# Changing a minibinder against a Serratia fimbrial protein

The target is a fimbrial protein from Serratia, or possibly one domain of it. Its site lies mainly along two strands, and the starting design, a 74-residue minibinder, lays a strand of its own between them.

Target: MTNGKTYNFLEFYHSDPVVVVPENPSCTVTQSAISVNLEDANTSQLVMAGDTSKDKTFSIPLTCTSDVNIALGFSGDIADNTNAVFRNLSGSANASSVGVQILNGGTPVPTTAGNYLNLGVVNGSMSVPLIARYYALANNADAGTVNAIAYASIVYN

Starting design: NPSNGKAGLHIFFYYMNPDGGVLMSPRLRRLLEEQQRAIEEGDYERLEELAKEFMRVLAEEEEEYRRRKAEEEQ

Binder residues 8 to 16 hydrogen-bond through their backbone to target I34 and V36 on one side and the target's A148 to I154 stretch on the other. All structures and outcomes here are computed, not measured.

Each round is compared with the reference, the best design so far. Changes are to the binder, and target residues are identified as such.

## Round 1: G to A at position 8, I to T at position 11

What do an added methyl and a hydroxyl do in the strand? Predicted affinity falls sharply, with no reliable placement of the binder. In the reference, G8 hydrogen-bonds to target A148, and I11 rests on target F58 and A150. Threonine may be too polar for that spot, but the changes are not tested separately.

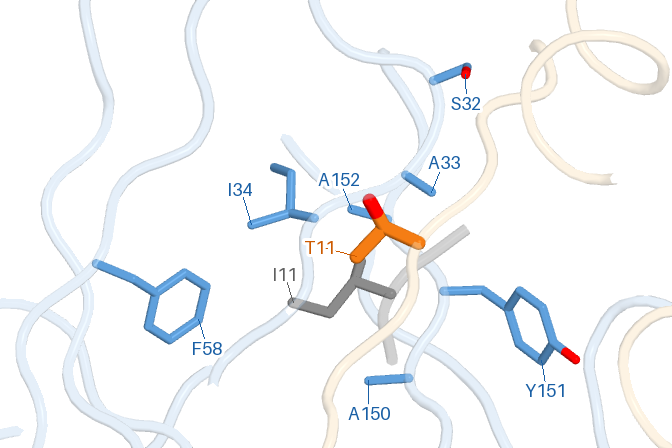
I to T at position 11 near target I34, F58 and A150, with the old side chain gray, the new one orange and target residues blue. In every panel, a dashed line is a polar contact in that particular model; the description keeps to bonds found in a majority of the models.

## Round 2: L to F at position 9, F to I at position 12

Can aromatic and aliphatic side chains trade roles? Computed binding goes down, and the complex becomes uncertain. L9 normally sits among target V36, F58, V100, I102 and A148, where a ring may be too bulky. F12 covers target A33, I149 and Y151, a surface isoleucine might cover less well.

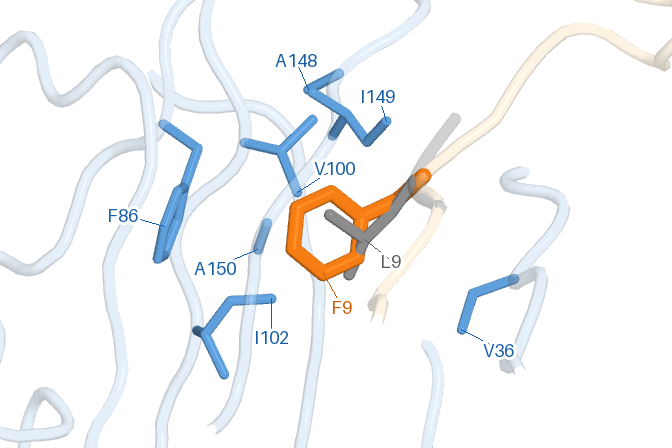
L to F at position 9, with target V36, V100, I102 and A148.

## Round 3: I to V at position 11, Q to E at position 36, E to K at position 40

How do a shorter strand residue and altered loop charges fare? They are predicted to be tolerated, with little difference, and the reference stays. V11 loses target A150 but keeps target F58 and the backbone bond to target I34, which may suffice. Positions 36 and 40 have little or no target contact before or after.

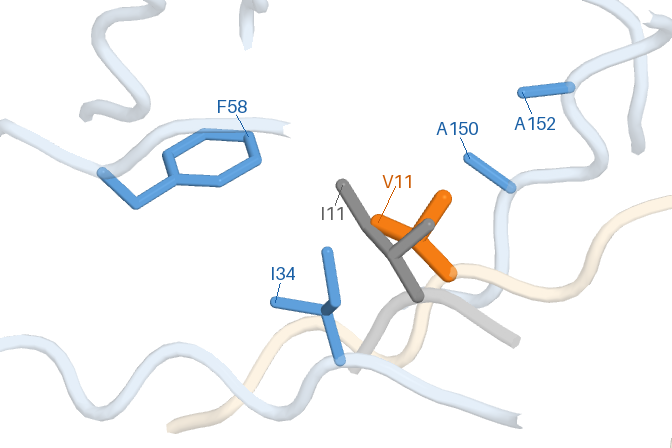
I to V at position 11, with target I34, F58 and A150.

## Round 4: A to F at position 7, Q to Y at position 35, I to F at position 39

What happens with aromatic rings in the loops? The set is computed to be highly unfavorable, leaving no trustworthy model of the complex. Beforehand, A7 only grazes the target, Q35 hydrogen-bonds to target Y151, and I39 lies against target L89 and I149. Crowding or loss of that bond could be responsible.

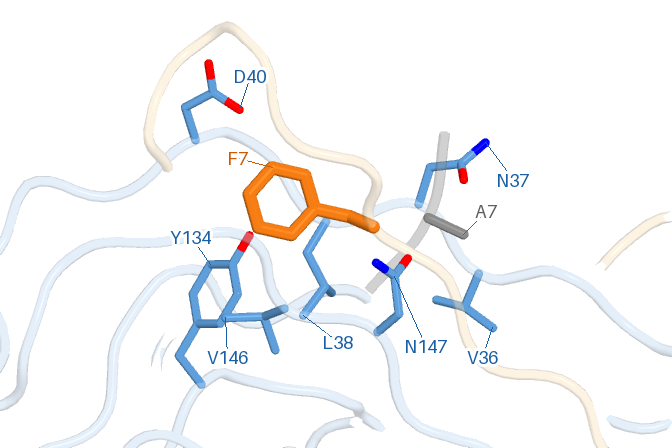
A to F at position 7, with target V36, N37, V146 and N147.

## Round 5: H to F at position 10, N to K at position 17

What follows from a nonpolar ring in the strand and a charge just past it? Predicted affinity rises, and this design becomes the reference. F10 gives up histidine's hydrogen bond to target S35 and its contact with target I149, lying instead against target S35 and N147. K17 brushes target V155 and Y156, where N17 had no lasting contact.

The binder also shifts. M16 gains a backbone bond to target Y156, P18 and L23 meet target N157 and Y156 respectively, and I39 leaves target L89. The longer strand pairing may matter as much as either side chain.

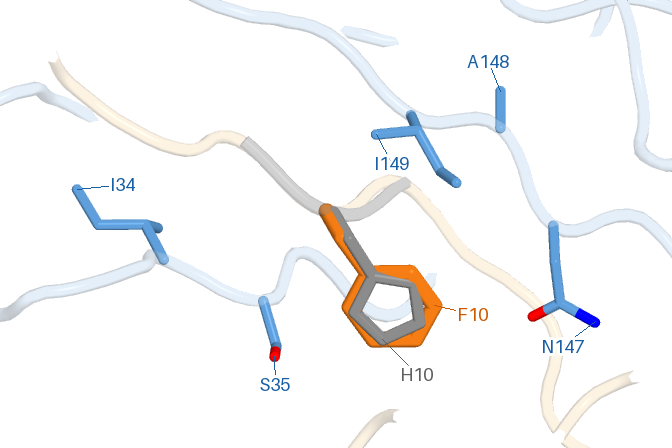
H to F at position 10, with target S35, N147 and I149.

## Round 6: A to N at position 7, G to N at position 8, E to A at position 71

What do amides do at the strand's start, alongside a distant alanine? The design is predicted to bind more tightly, and all three changes carry forward. Where A7 only skimmed the surface, N7 hydrogen-bonds to target Y134 and the backbones of target L38 and V146. N8 keeps glycine's bond to target A148 and adds bonds to target N37, V146 and N147.

Asparagine both donates and accepts hydrogen bonds, which probably suits this polar end of the site. Position 71 stays clear of the target.

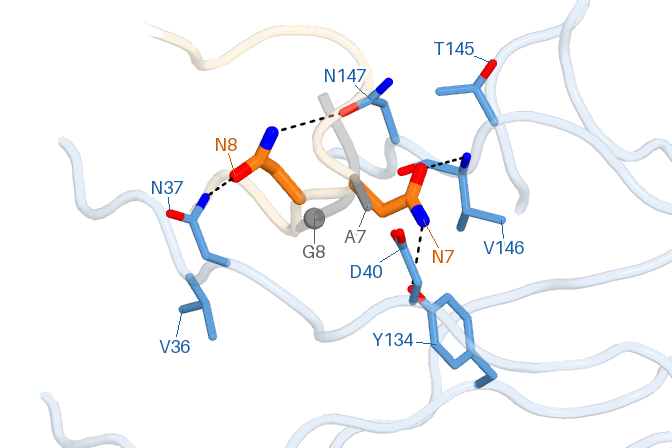
A to N at position 7 and G to N at position 8, with target N37, Y134, V146 and N147.

## Round 7: N to Y at position 7, F to D at position 13, Y to L at position 14

How does the strand respond to a charge and relocated rings? Computed binding drops steeply, and no dependable arrangement emerges. F13 had nestled against target V29, I34, I60 and A152, nonpolar surroundings likely to disfavor aspartate. Replacing N7's amide and Y14's ring, which lay over target Y151 and S153, may add to the cost.

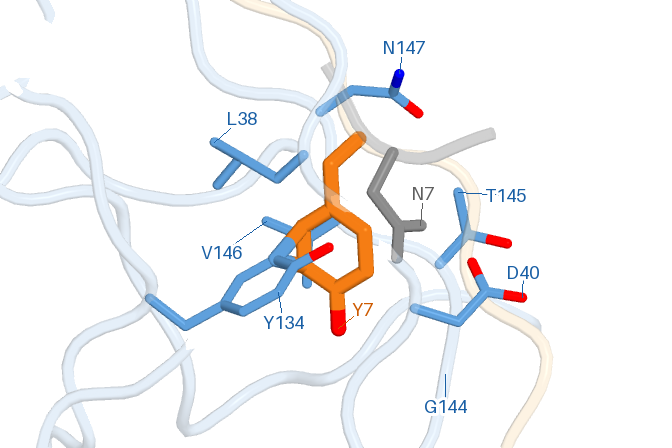
N to Y at position 7, with target L38, Y134 and V146.

## Round 8: I to F at position 11, F to T at position 12

What if one strand residue grows while its neighbor shrinks? This is predicted to be very damaging, and the binder's position is unresolved. Phenylalanine may overfill I11's space by target F58 and A150, while threonine probably cannot replace F12's broad contact with target I149 and Y151.

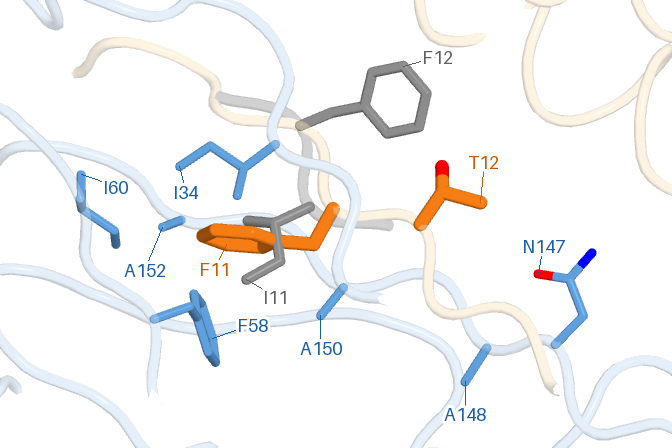
I to F at position 11 and F to T at position 12, with target I34, F58, A150 and A152.

## Round 9: G to E at position 21, A to S at position 51, M to P at position 55

What comes of these changes outside the strand? Computed binding goes up, and the reference takes on all three. S51 keeps alanine's contacts with target I149 and Y151 and adds a hydrogen bond to the latter, a plausible source of the gain. P55 abandons methionine's contacts with target S75, G76 and Y151, while position 21 remains off the interface.

Elsewhere, F13 reaches target I154, and P18 replaces M16 against target V155. No single change can be credited.

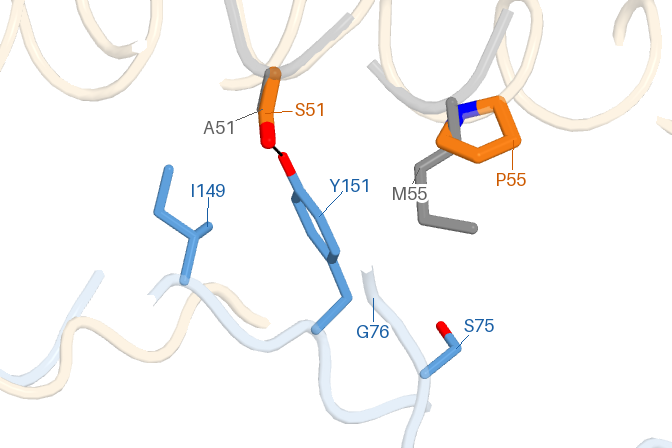
A to S at position 51 and M to P at position 55, with target S75, G76, I149 and Y151.

## Round 10: N to A at position 7, F to A at position 10, Y to L at position 15

What is the effect of smaller side chains here? The design is predicted to bind much more weakly. A7 loses asparagine's hydrogen bonds, and neighboring K6 and N8 lose theirs to target N147. A10 keeps only backbone bonds. L15 still meets target I154 and Y156, but lacks tyrosine's contacts with target P25 and T28 and its bond to the target V29 backbone. Backbone pairing alone appears insufficient.

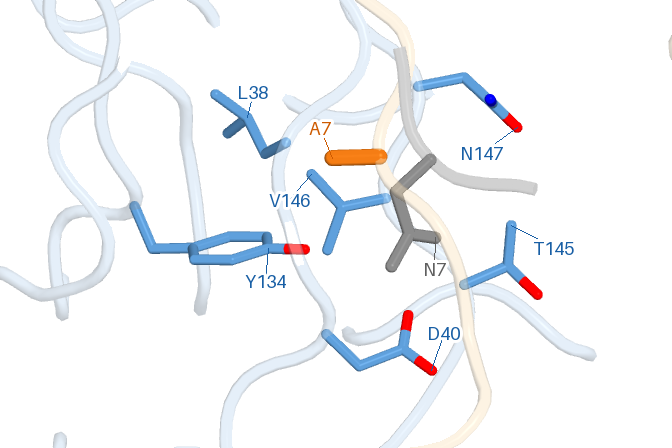
N to A at position 7, with target L38, Y134 and V146.

## Round 11: Y to H at position 15, M to W at position 24, E to H at position 48

How do histidines and a tryptophan compare? Predicted affinity is about level, so the reference stands. H15 retains target P25, I154 and Y156, trading the bond to target V29 for one to target Y156. W24 lies on target P25 and Y156, whereas methionine only grazed target N24. H48 keeps glutamate's contact with target L89 but loses the bond to the target S90 backbone. F13 also slips off target A33 and I154, so gains and losses may cancel.

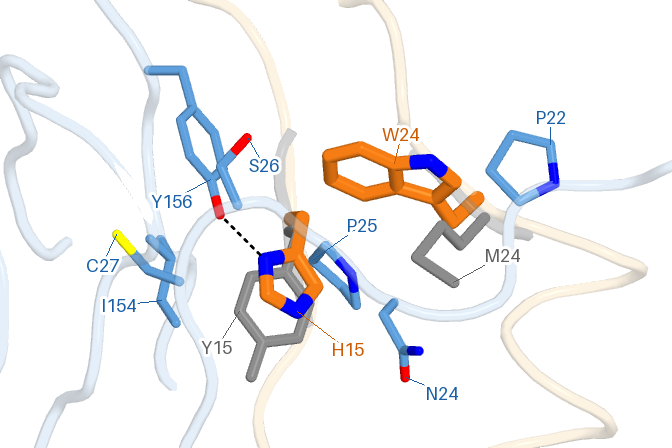
Y to H at position 15 and M to W at position 24, with target P25, I154 and Y156.

## Round 12: N to V at position 7, I to F at position 11, Y to A at position 14

What results from nonpolar replacements along the strand and just before it? Predicted affinity plunges, with no convincing bound structure. Valine cannot form N7's side-chain hydrogen bonds, and alanine lacks Y14's reach over target Y151 and S153. F11 recurs from round 8, consistent with crowding near target F58 without proving it.

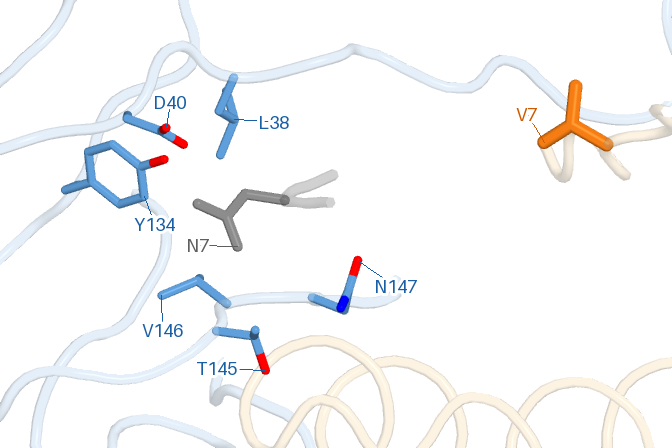
N to V at position 7, overlaid on the earlier design's pose, with target L38, Y134 and V146.

## Round 13: K to F at position 6, F to W at position 13, Y to H at position 44

What happens with a different ring at each position? The combination is computed to be strongly unfavorable, and its docking is unclear. Tryptophan may be too large for F13's space between target V29, I60 and I154. K6's backbone bond to target N147 and Y44's contact with target L89 could also be disturbed.

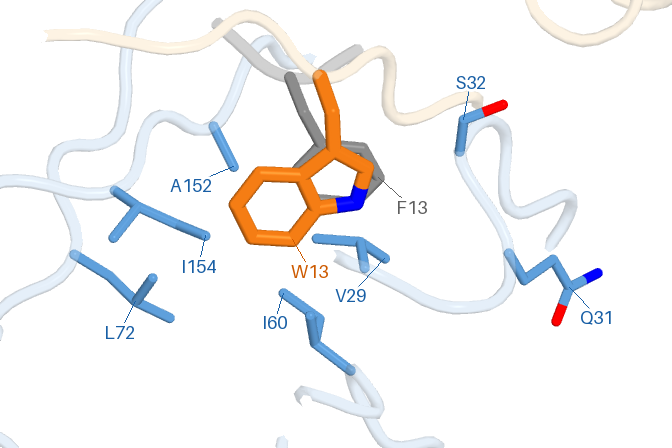
F to W at position 13, with target V29, I60, A152 and I154.

## Round 14: N to G at position 8, Y to I at position 15

What do changes at opposite ends of the strand do? Computed binding goes down a long way. G8 keeps its backbone bonds but loses the side-chain bond to target N147. I15 makes only glancing contact where tyrosine lay against target P25, T28, I154 and Y156. The binder shifts and M16 loses its backbone bond to target Y156, suggesting that the strand's far end loosens.

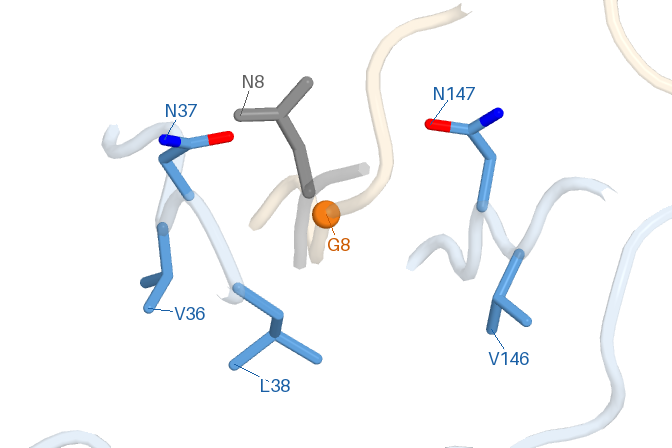
N to G at position 8, with target N37, V146 and N147.

## Round 15: N to F at position 7, F to T at position 10, Y to V at position 14

Can β-branched residues, often comfortable in strands, accompany a ring at position 7? The design is predicted to bind far more weakly and cannot be placed with confidence. The lost amide at position 7 may contribute, as may the removal of rings that covered target S35 and N147 (F10) and target Y151 and S153 (Y14).

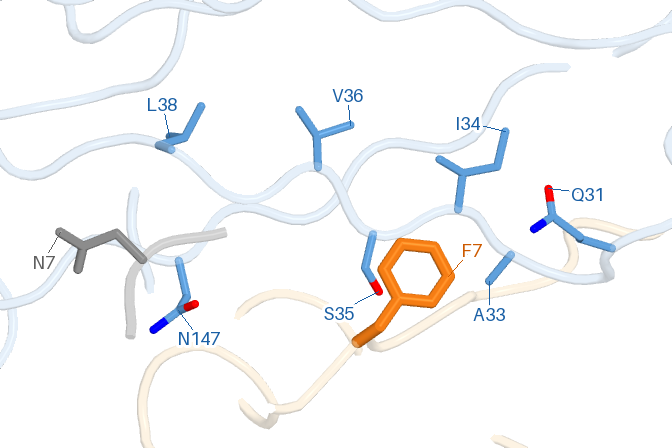
N to F at position 7, with the variant overlaid on the earlier design's pose and target V36, L38 and N147 drawn.

## Round 16: F to S at position 13, K to G at position 52, F to Y at position 54

What follows from shortening two side chains and adding a hydroxyl to another? Predicted affinity falls heavily, leaving the binding geometry in doubt. Serine would probably leave F13's nonpolar space empty, and glycine cannot keep K52's salt bridge with target D77. The effect on F54's contact with target Y151 is unknown.

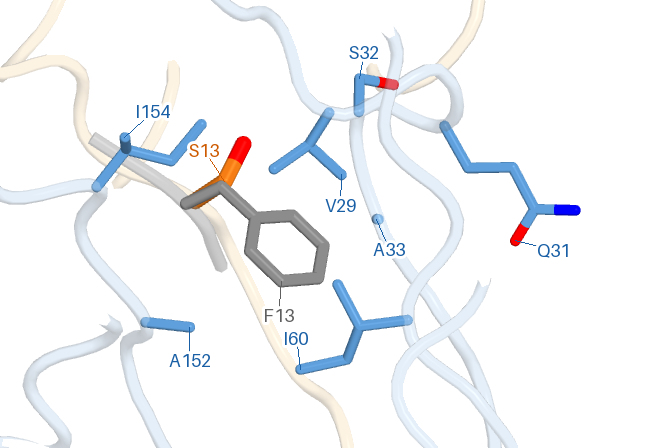
F to S at position 13, with target V29, I60, A152 and I154.

## What this target wants from a binder

The best design comes from round 9 and is predicted to bind far more tightly than the start, with a confidently modelled interface. It carries N7, N8, F10, K17, E21, S51, P55 and A71.

Final design: NPSNGKNNLFIFFYYMKPDGEVLMSPRLRRLLEEQQRAIEEGDYERLEELSKEFPRVLAEEEEEYRRRKAAEEQ

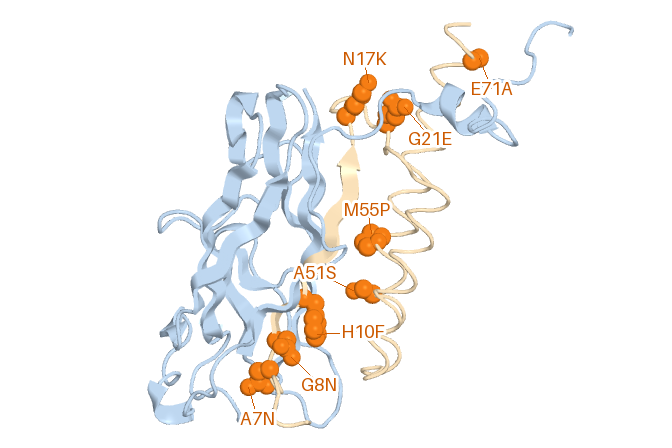
The whole final complex, with the target pale blue, the binder pale orange and side chains that differ from the start as orange spheres.

The predictions favor a strand paired from binder position 8 through 16, with nonpolar side chains of suitable size facing the target's core: leucine at 9, isoleucine or valine at 11, and phenylalanine at 13. They favor aromatic rings at 10, 12 and 14 to cover the adjoining target strands, and tyrosine or possibly histidine at 15. At the strand's start, asparagines at 7 and 8 supply hydrogen bonds around target Y134 and N147. Outside it, S51 bonds to target Y151 and K52 pairs with target D77.

The predictions argue against larger rings at 9, 11 or 13, polar residues at 11 or 13, losing the asparagines, and replacing the strand's rings with small or aliphatic side chains. Every round combines changes, so each single-position preference remains an inference.